Client: The target is the tail tube protein of an unclassified Caudoviricetes phage.
Target sequence: MEKLRRIMIGEKTYPFKIDLNVLEMVQEKYGSVKAFERELFGWRYRKDAEGKQMYSSDGVPMIYIVEPAVTAVKMILPAAVMEGLQIEADEHNRQMEEITEDYILHNCNVPYMDLCVMLQEEFSRCFAAKK
Starting nanobody: QVQLQESGGGLVQAGGSLRVSCAASGRTFGYYTMAWFRQAPGKEREFLAAMNNDGRTAYGDSVRGRFTISRDYAKNSVDLQLDGLRPEDTAVYYCAASPLSFLVADEEAYLYWGQGTQVTVSS

Consultant: All structures and effects on binding discussed here are computed predictions, not measurements.

Client: Numbering sequentially along each chain, what do Y31I in the nanobody's CDR1 and P99L and L103P in CDR3 do?

Consultant: They are predicted to strengthen binding greatly. Ile31 keeps tyrosine's contacts with target Ser124 and Arg125 and trades Ala128 for Glu121. Leu99 gives up a backbone hydrogen bond to target Ser124, but adds Gln120 and Glu121 to its packing against Phe41. Pro103 rests on target Val60, as leucine does. A closer fit to the target's helical surface may explain the gain, though no single mutation can take the credit. All three enter the working design.

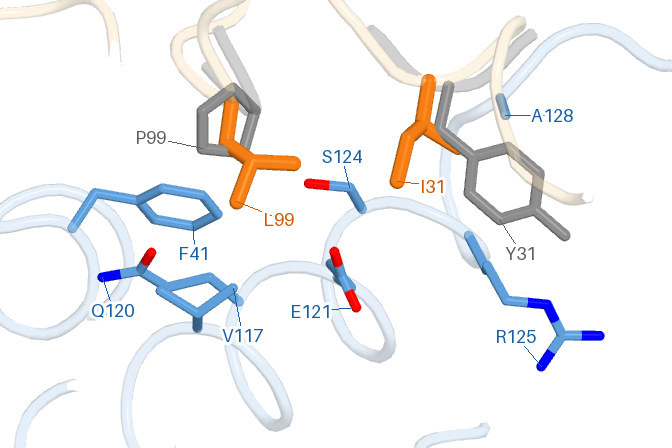
Y31I and P99L near target Phe41, Gln120, Glu121, Ser124 and Arg125, with old side chains gray, new ones orange and target residues blue. Throughout, dashed lines are the polar contacts of just the one model drawn; only those that persist from model to model count as bonds in the text.

Client: What about Y32E, A58W and L111S?

Consultant: That design scores far below the working design. Glu32 loses tyrosine's hydrogen bond to target Glu121, whose like charge may repel it. In CDR2, bulky Trp58 lies against target Ser56 instead of Asp58. Ser111 comes closer to target Val117, but binder Ile31 loses Glu121 and Ser124.

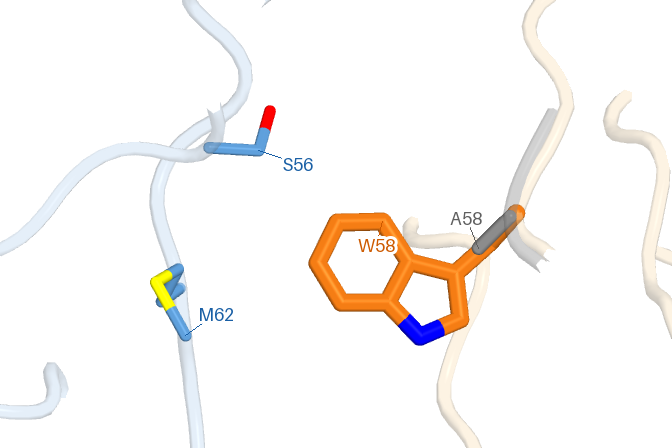
A58W near target Ser56 and Met62, with the old binder laid onto the new pose.

Client: And P103W with D106W?

Consultant: Predicted binding is much weaker, and the binder cannot be placed reliably. In the working design, Pro103 meets target Val60, while Asp106 forms a salt bridge with Arg46 and a hydrogen bond to the Ile63 backbone. Two tryptophans may be too large here, but that is only an inference.

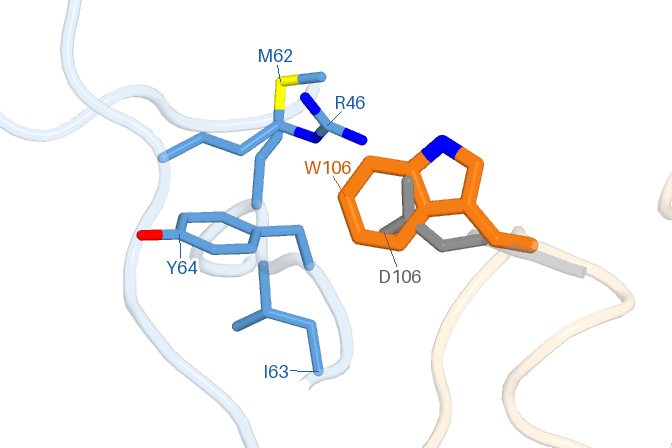
D106W beside target Arg46, Met62, Ile63 and Tyr64.

Client: How do S101K and E108V in CDR3 fare?

Consultant: They rank about level with the working design, which stays as it is. Lys101 forms a salt bridge with target Glu37, which serine only grazes. Val108 still packs against target Ile65, but loses glutamate's hydrogen bond to that residue's backbone and its salt bridge to Arg46. Binder Asp106 also loses Arg46. The gains and losses may cancel.

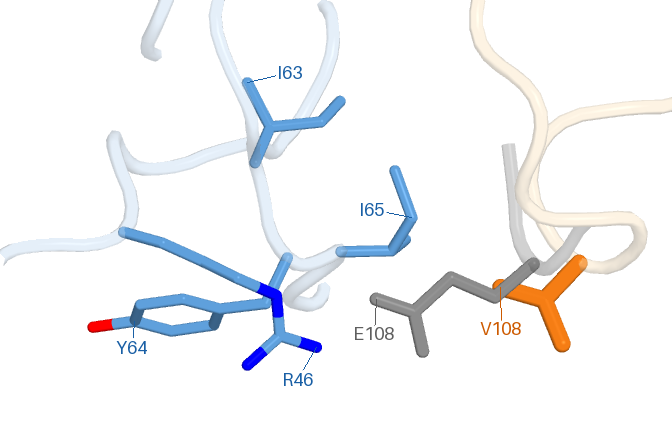
E108V beside target Arg46, Ile63, Tyr64 and Ile65.

Client: What happens with R56E in CDR2 and D106E?

Consultant: The pair is predicted to improve binding and joins the working design. Glu56 has no lasting contact, whereas arginine donates a hydrogen bond to the backbone of target Gly59. Glu106 keeps the packing and backbone hydrogen bond at target Ile63, but loses the Arg46 salt bridge. With only losses to show, the contacts do not explain the improvement.

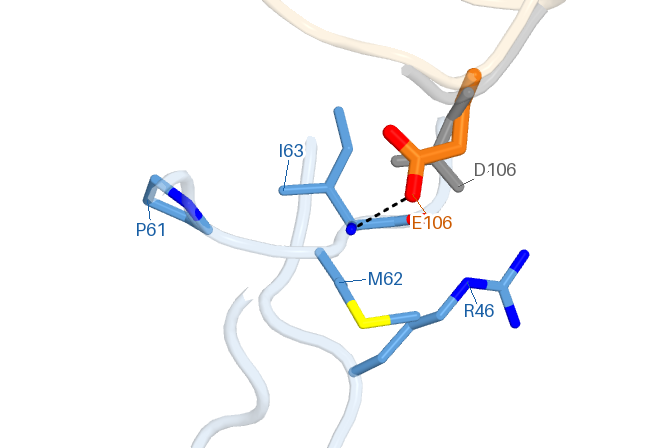
D106E near target Arg46, Pro61, Met62 and Ile63.

Client: What does N53G in CDR2 do alongside L99F?

Consultant: This design ranks lower. Gly53 drops asparagine's faint contact with target Ala128 and Ala129. Phe99 keeps leucine's partners and adds a backbone hydrogen bond to target Ser124. However, binder Tyr32 and Tyr112 both lose their hydrogen bonds to Glu121, so the larger ring may disturb the arrangement around that glutamate.

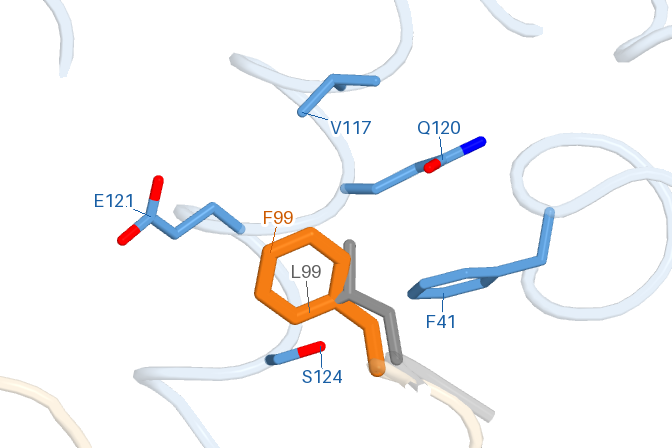
L99F among target Phe41, Gln120, Glu121 and Ser124.

Client: And N53Y with E106L?

Consultant: Predicted binding is essentially unchanged, so neither is kept. Tyr53 lays its ring against target Phe127 and Ala128, a fuller contact than asparagine makes. Leu106 packs on target Ile65 instead of Ile63, and its side chain cannot hydrogen bond. New packing may just offset the lost bond to the Ile63 backbone.

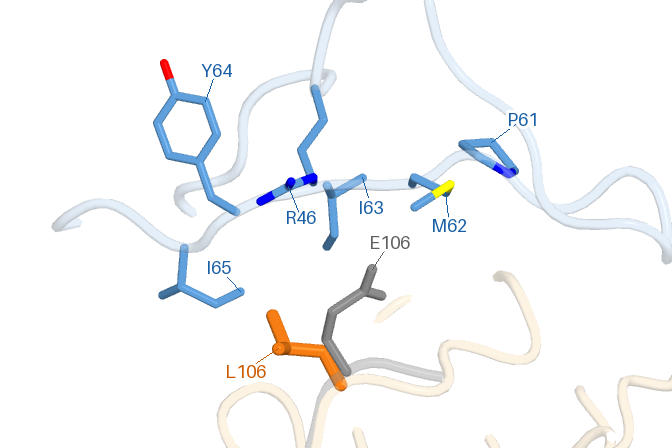
E106L near target Arg46, Ile63, Tyr64 and Ile65.

Client: How about R27Y, L99Y and Y112G?

Consultant: They are predicted to weaken binding sharply. In CDR1, Tyr27 reaches target Arg5, where arginine has no stable partner. Tyr99 hydrogen bonds to target Glu121 and Ser124 but loses Gln120. Gly112 removes a hydrogen bond to Glu121, and binder Gln1 and Ile31 lose that residue too. The new bonds apparently cannot make up for the disruption.

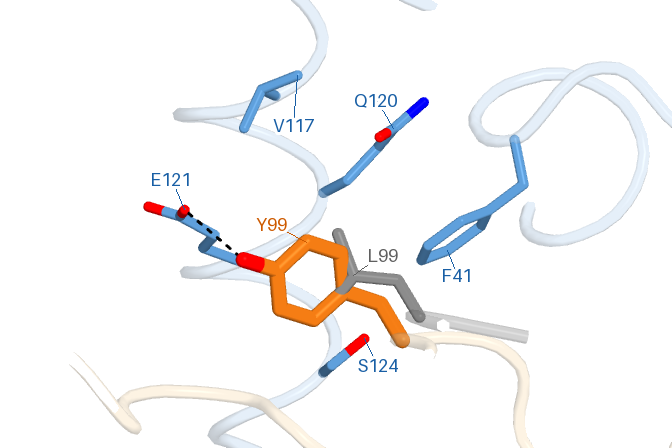
L99Y among target Phe41, Gln120, Glu121 and Ser124.

Client: What do you see for T28S, P103R and Y112H?

Consultant: The design ranks far lower, with no dependable model of the complex. Binder Thr28 has no regular contact to lose, but Pro103 sits on target Val60 and Tyr112 bonds to Glu121. A long, charged arginine may suit the valine poorly, and the shorter histidine may miss the glutamate, though neither can be confirmed.

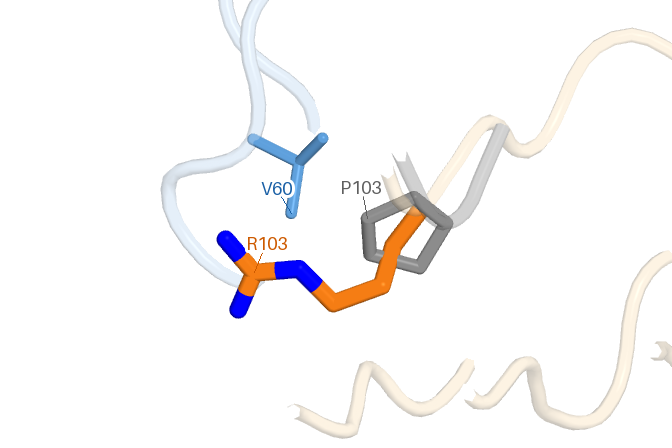
P103R with target Val60.

Client: Suppose I31D is combined with N53F?

Consultant: That is predicted to impair binding. Asp31 abandons isoleucine's packing on target Glu121, Ser124 and Arg125 and only brushes Ala128. Binder Gln1 and Tyr32 lose their hydrogen bonds to Glu121. Phe53 finds target Lys131 and binder Arg27 gains a salt bridge with Glu121, but these seem insufficient.

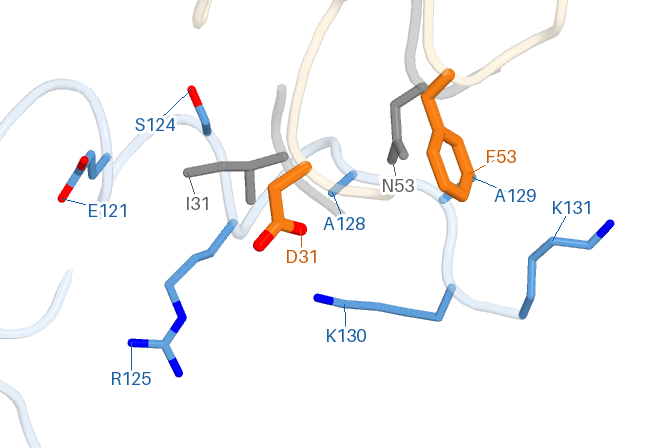
I31D and N53F near target Glu121, Ser124, Arg125, Ala128 and Lys131.

Client: And I31D with R27W?

Consultant: This also scores below the working design. Trp27, like arginine, has no consistent partner. Asp31 just skims target Ser124 and Phe127, and the same two hydrogen bonds to Glu121 disappear, although binder Glu106 gains a salt bridge with Arg46. The repeated pattern suggests that a short acidic side chain fits badly beside Glu121.

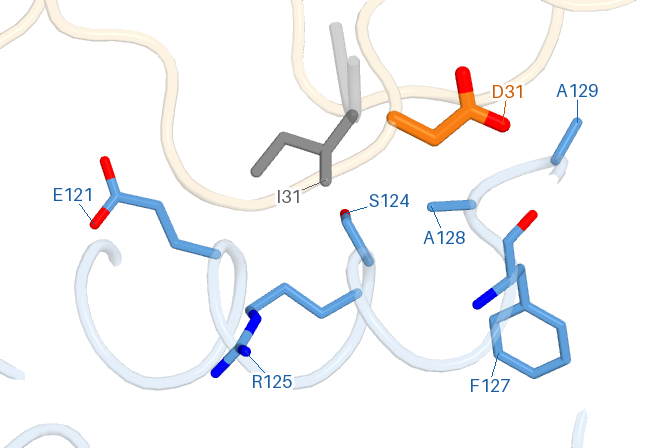
I31D near target Glu121, Ser124, Arg125 and Phe127.

Client: What about I31R with E106M?

Consultant: Predicted binding is far weaker. Arg31 leaves isoleucine's site to pair with target Glu37 and pack against Phe127. Met106 touches target Ile63 and Tyr64 but lacks the backbone hydrogen bond, and binder Phe102 loses Pro61. Since the design with Leu106 holds level without that bond, I suspect position 31, though the mutations are not separated.

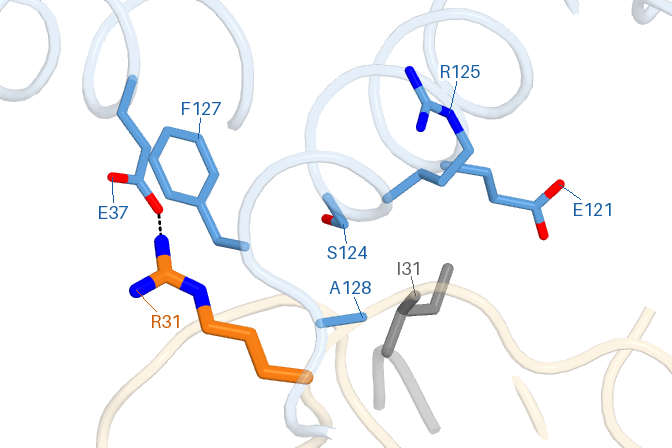
I31R near target Glu37, Glu121, Ser124, Arg125 and Phe127.

Client: How do Y32K, V104W and A109L come out?

Consultant: They score far below the working design, and the binder's position is too uncertain to assign contacts. The original Tyr32 bonds to target Glu121, while Val104 and Ala109 in CDR3 lie against Ile63 and Ile65. Enlarging both small residues may crowd that target strand.

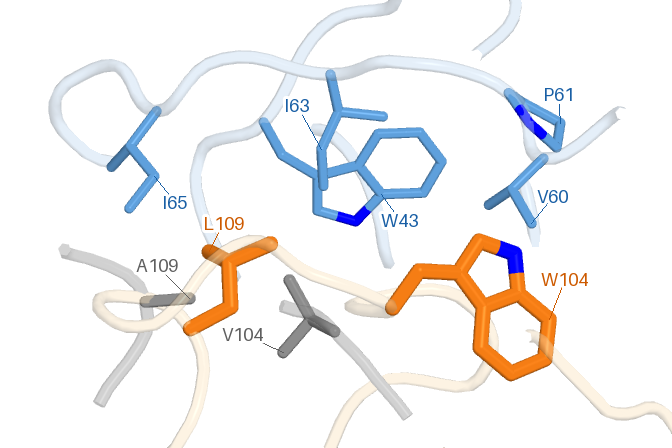
V104W and A109L near target Trp43, Val60, Ile63 and Ile65.

Client: What is the effect of Y32I and Y59K?

Consultant: The design ranks lower. Lys59 in CDR2 keeps the hydrogen bond to target Asp58, which uses the binder's backbone. Ile32 has no hydroxyl for target Glu121 and packs on Ser124, Phe127 and Ala128 instead. Binder Gln1 and Ile31 also lose Glu121, suggesting that Tyr32 helps hold this region in place.

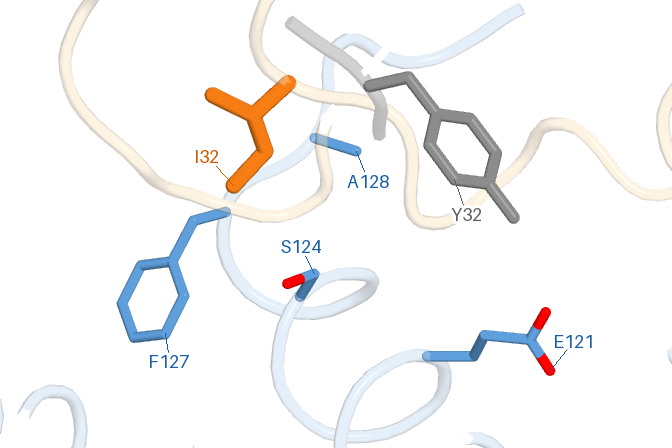
Y32I near target Glu121, Ser124, Phe127 and Ala128.

Client: And T28V, L100F and P103S?

Consultant: Together they are predicted to impair binding severely. Phe100 extends leucine's packing on target Phe41 and Trp43 to Ile63 and Ile65, and Val28 grazes Arg125. But Ser103 hardly reaches target Val60, and binder Ile31 and Tyr32 lose Glu121. The larger ring or the loss of proline's rigidity may shift the binder.

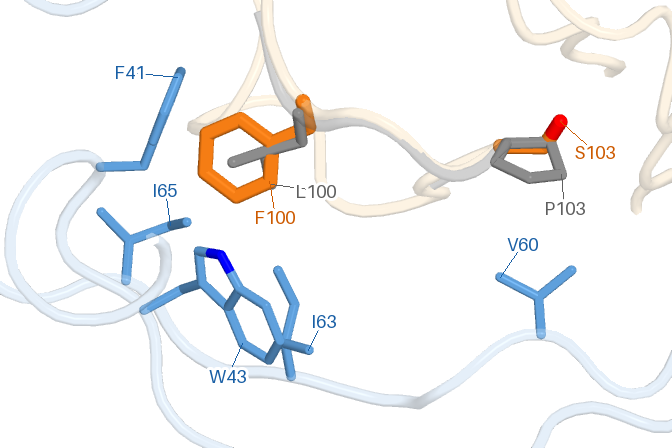
L100F and P103S near target Phe41, Trp43, Val60, Ile63 and Ile65.

Client: What do N53R and V104P do?

Consultant: Predicted binding is stronger, and both are carried forward. Arg53 packs against target Phe127, replacing asparagine's marginal contacts with a side chain that suits an aromatic ring. Pro104 touches target Ile63 more lightly than valine does, and binder Phe102 loses Val60. A second consecutive proline may stiffen CDR3 usefully, but the contacts cannot apportion the gain.

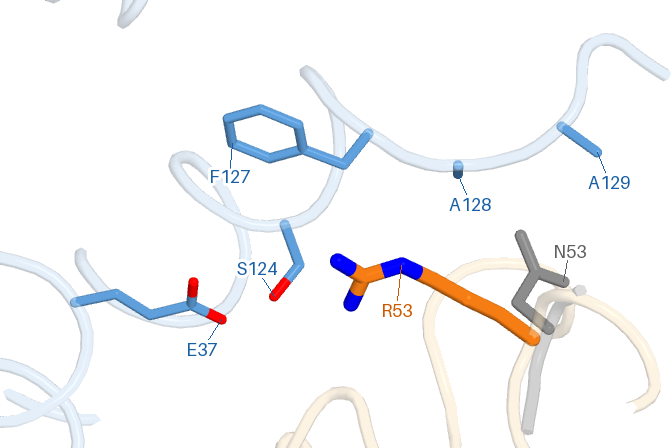
N53R near target Glu37, Ser124, Phe127 and Ala128.

Client: Which design is best overall?

Consultant: This last one, carrying Y31I, N53R, R56E, P99L, L103P, V104P and D106E. It ranks far above the start, and its interface is predicted with confidence.
Final sequence: QVQLQESGGGLVQAGGSLRVSCAASGRTFGIYTMAWFRQAPGKEREFLAAMNRDGETAYGDSVRGRFTISRDYAKNSVDLQLDGLRPEDTAVYYCAASLLSFPPAEEEAYLYWGQGTQVTVSS

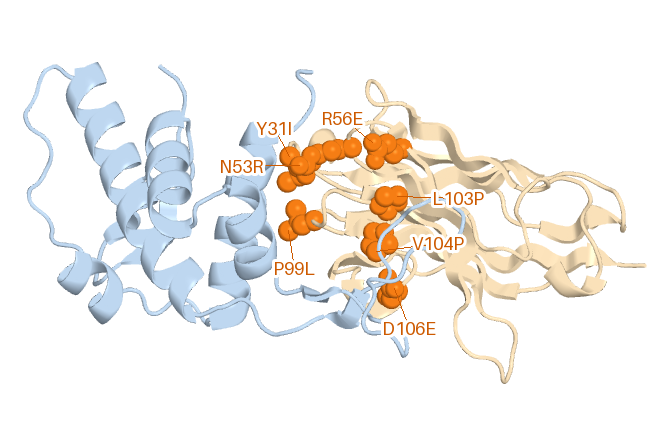
The whole final complex, with the target pale blue, the binder pale orange and side chains that differ from the start as orange spheres.

Client: So what does this target want from a binder?

Consultant: On the helical surface, the predictions favor branched hydrophobic side chains at binder positions 31 and 99, covering target Phe41, Gln120, Glu121, Ser124 and Arg125. They also favor Tyr32 and Tyr112 as hydrogen bond donors to Glu121, with Arg53 against Phe127.

Across the neighboring strands and loop, they favor nonpolar Leu100, Phe102 and Pro103 against target Phe41, Trp43, Val60, Pro61 and Ile63, with a compact residue at 104. Polar contacts complete the modelled interface: binder Ser101 meets Glu37, Glu106 the Ile63 backbone and Glu108 Arg46, though designs replacing these can hold level. Binder Arg64 and the Tyr59 backbone engage target Asp58.

The predictions disfavor charge at binder position 31, aromatic rings at 99, replacing either tyrosine at Glu121, exchanging Pro103 for a bulky or polar residue, and tryptophan at 104 or 106. These are tendencies, since every design changes several residues at once. Above all, they favor preserving the contacts around target Glu121, because new contacts elsewhere repeatedly fail to offset their loss.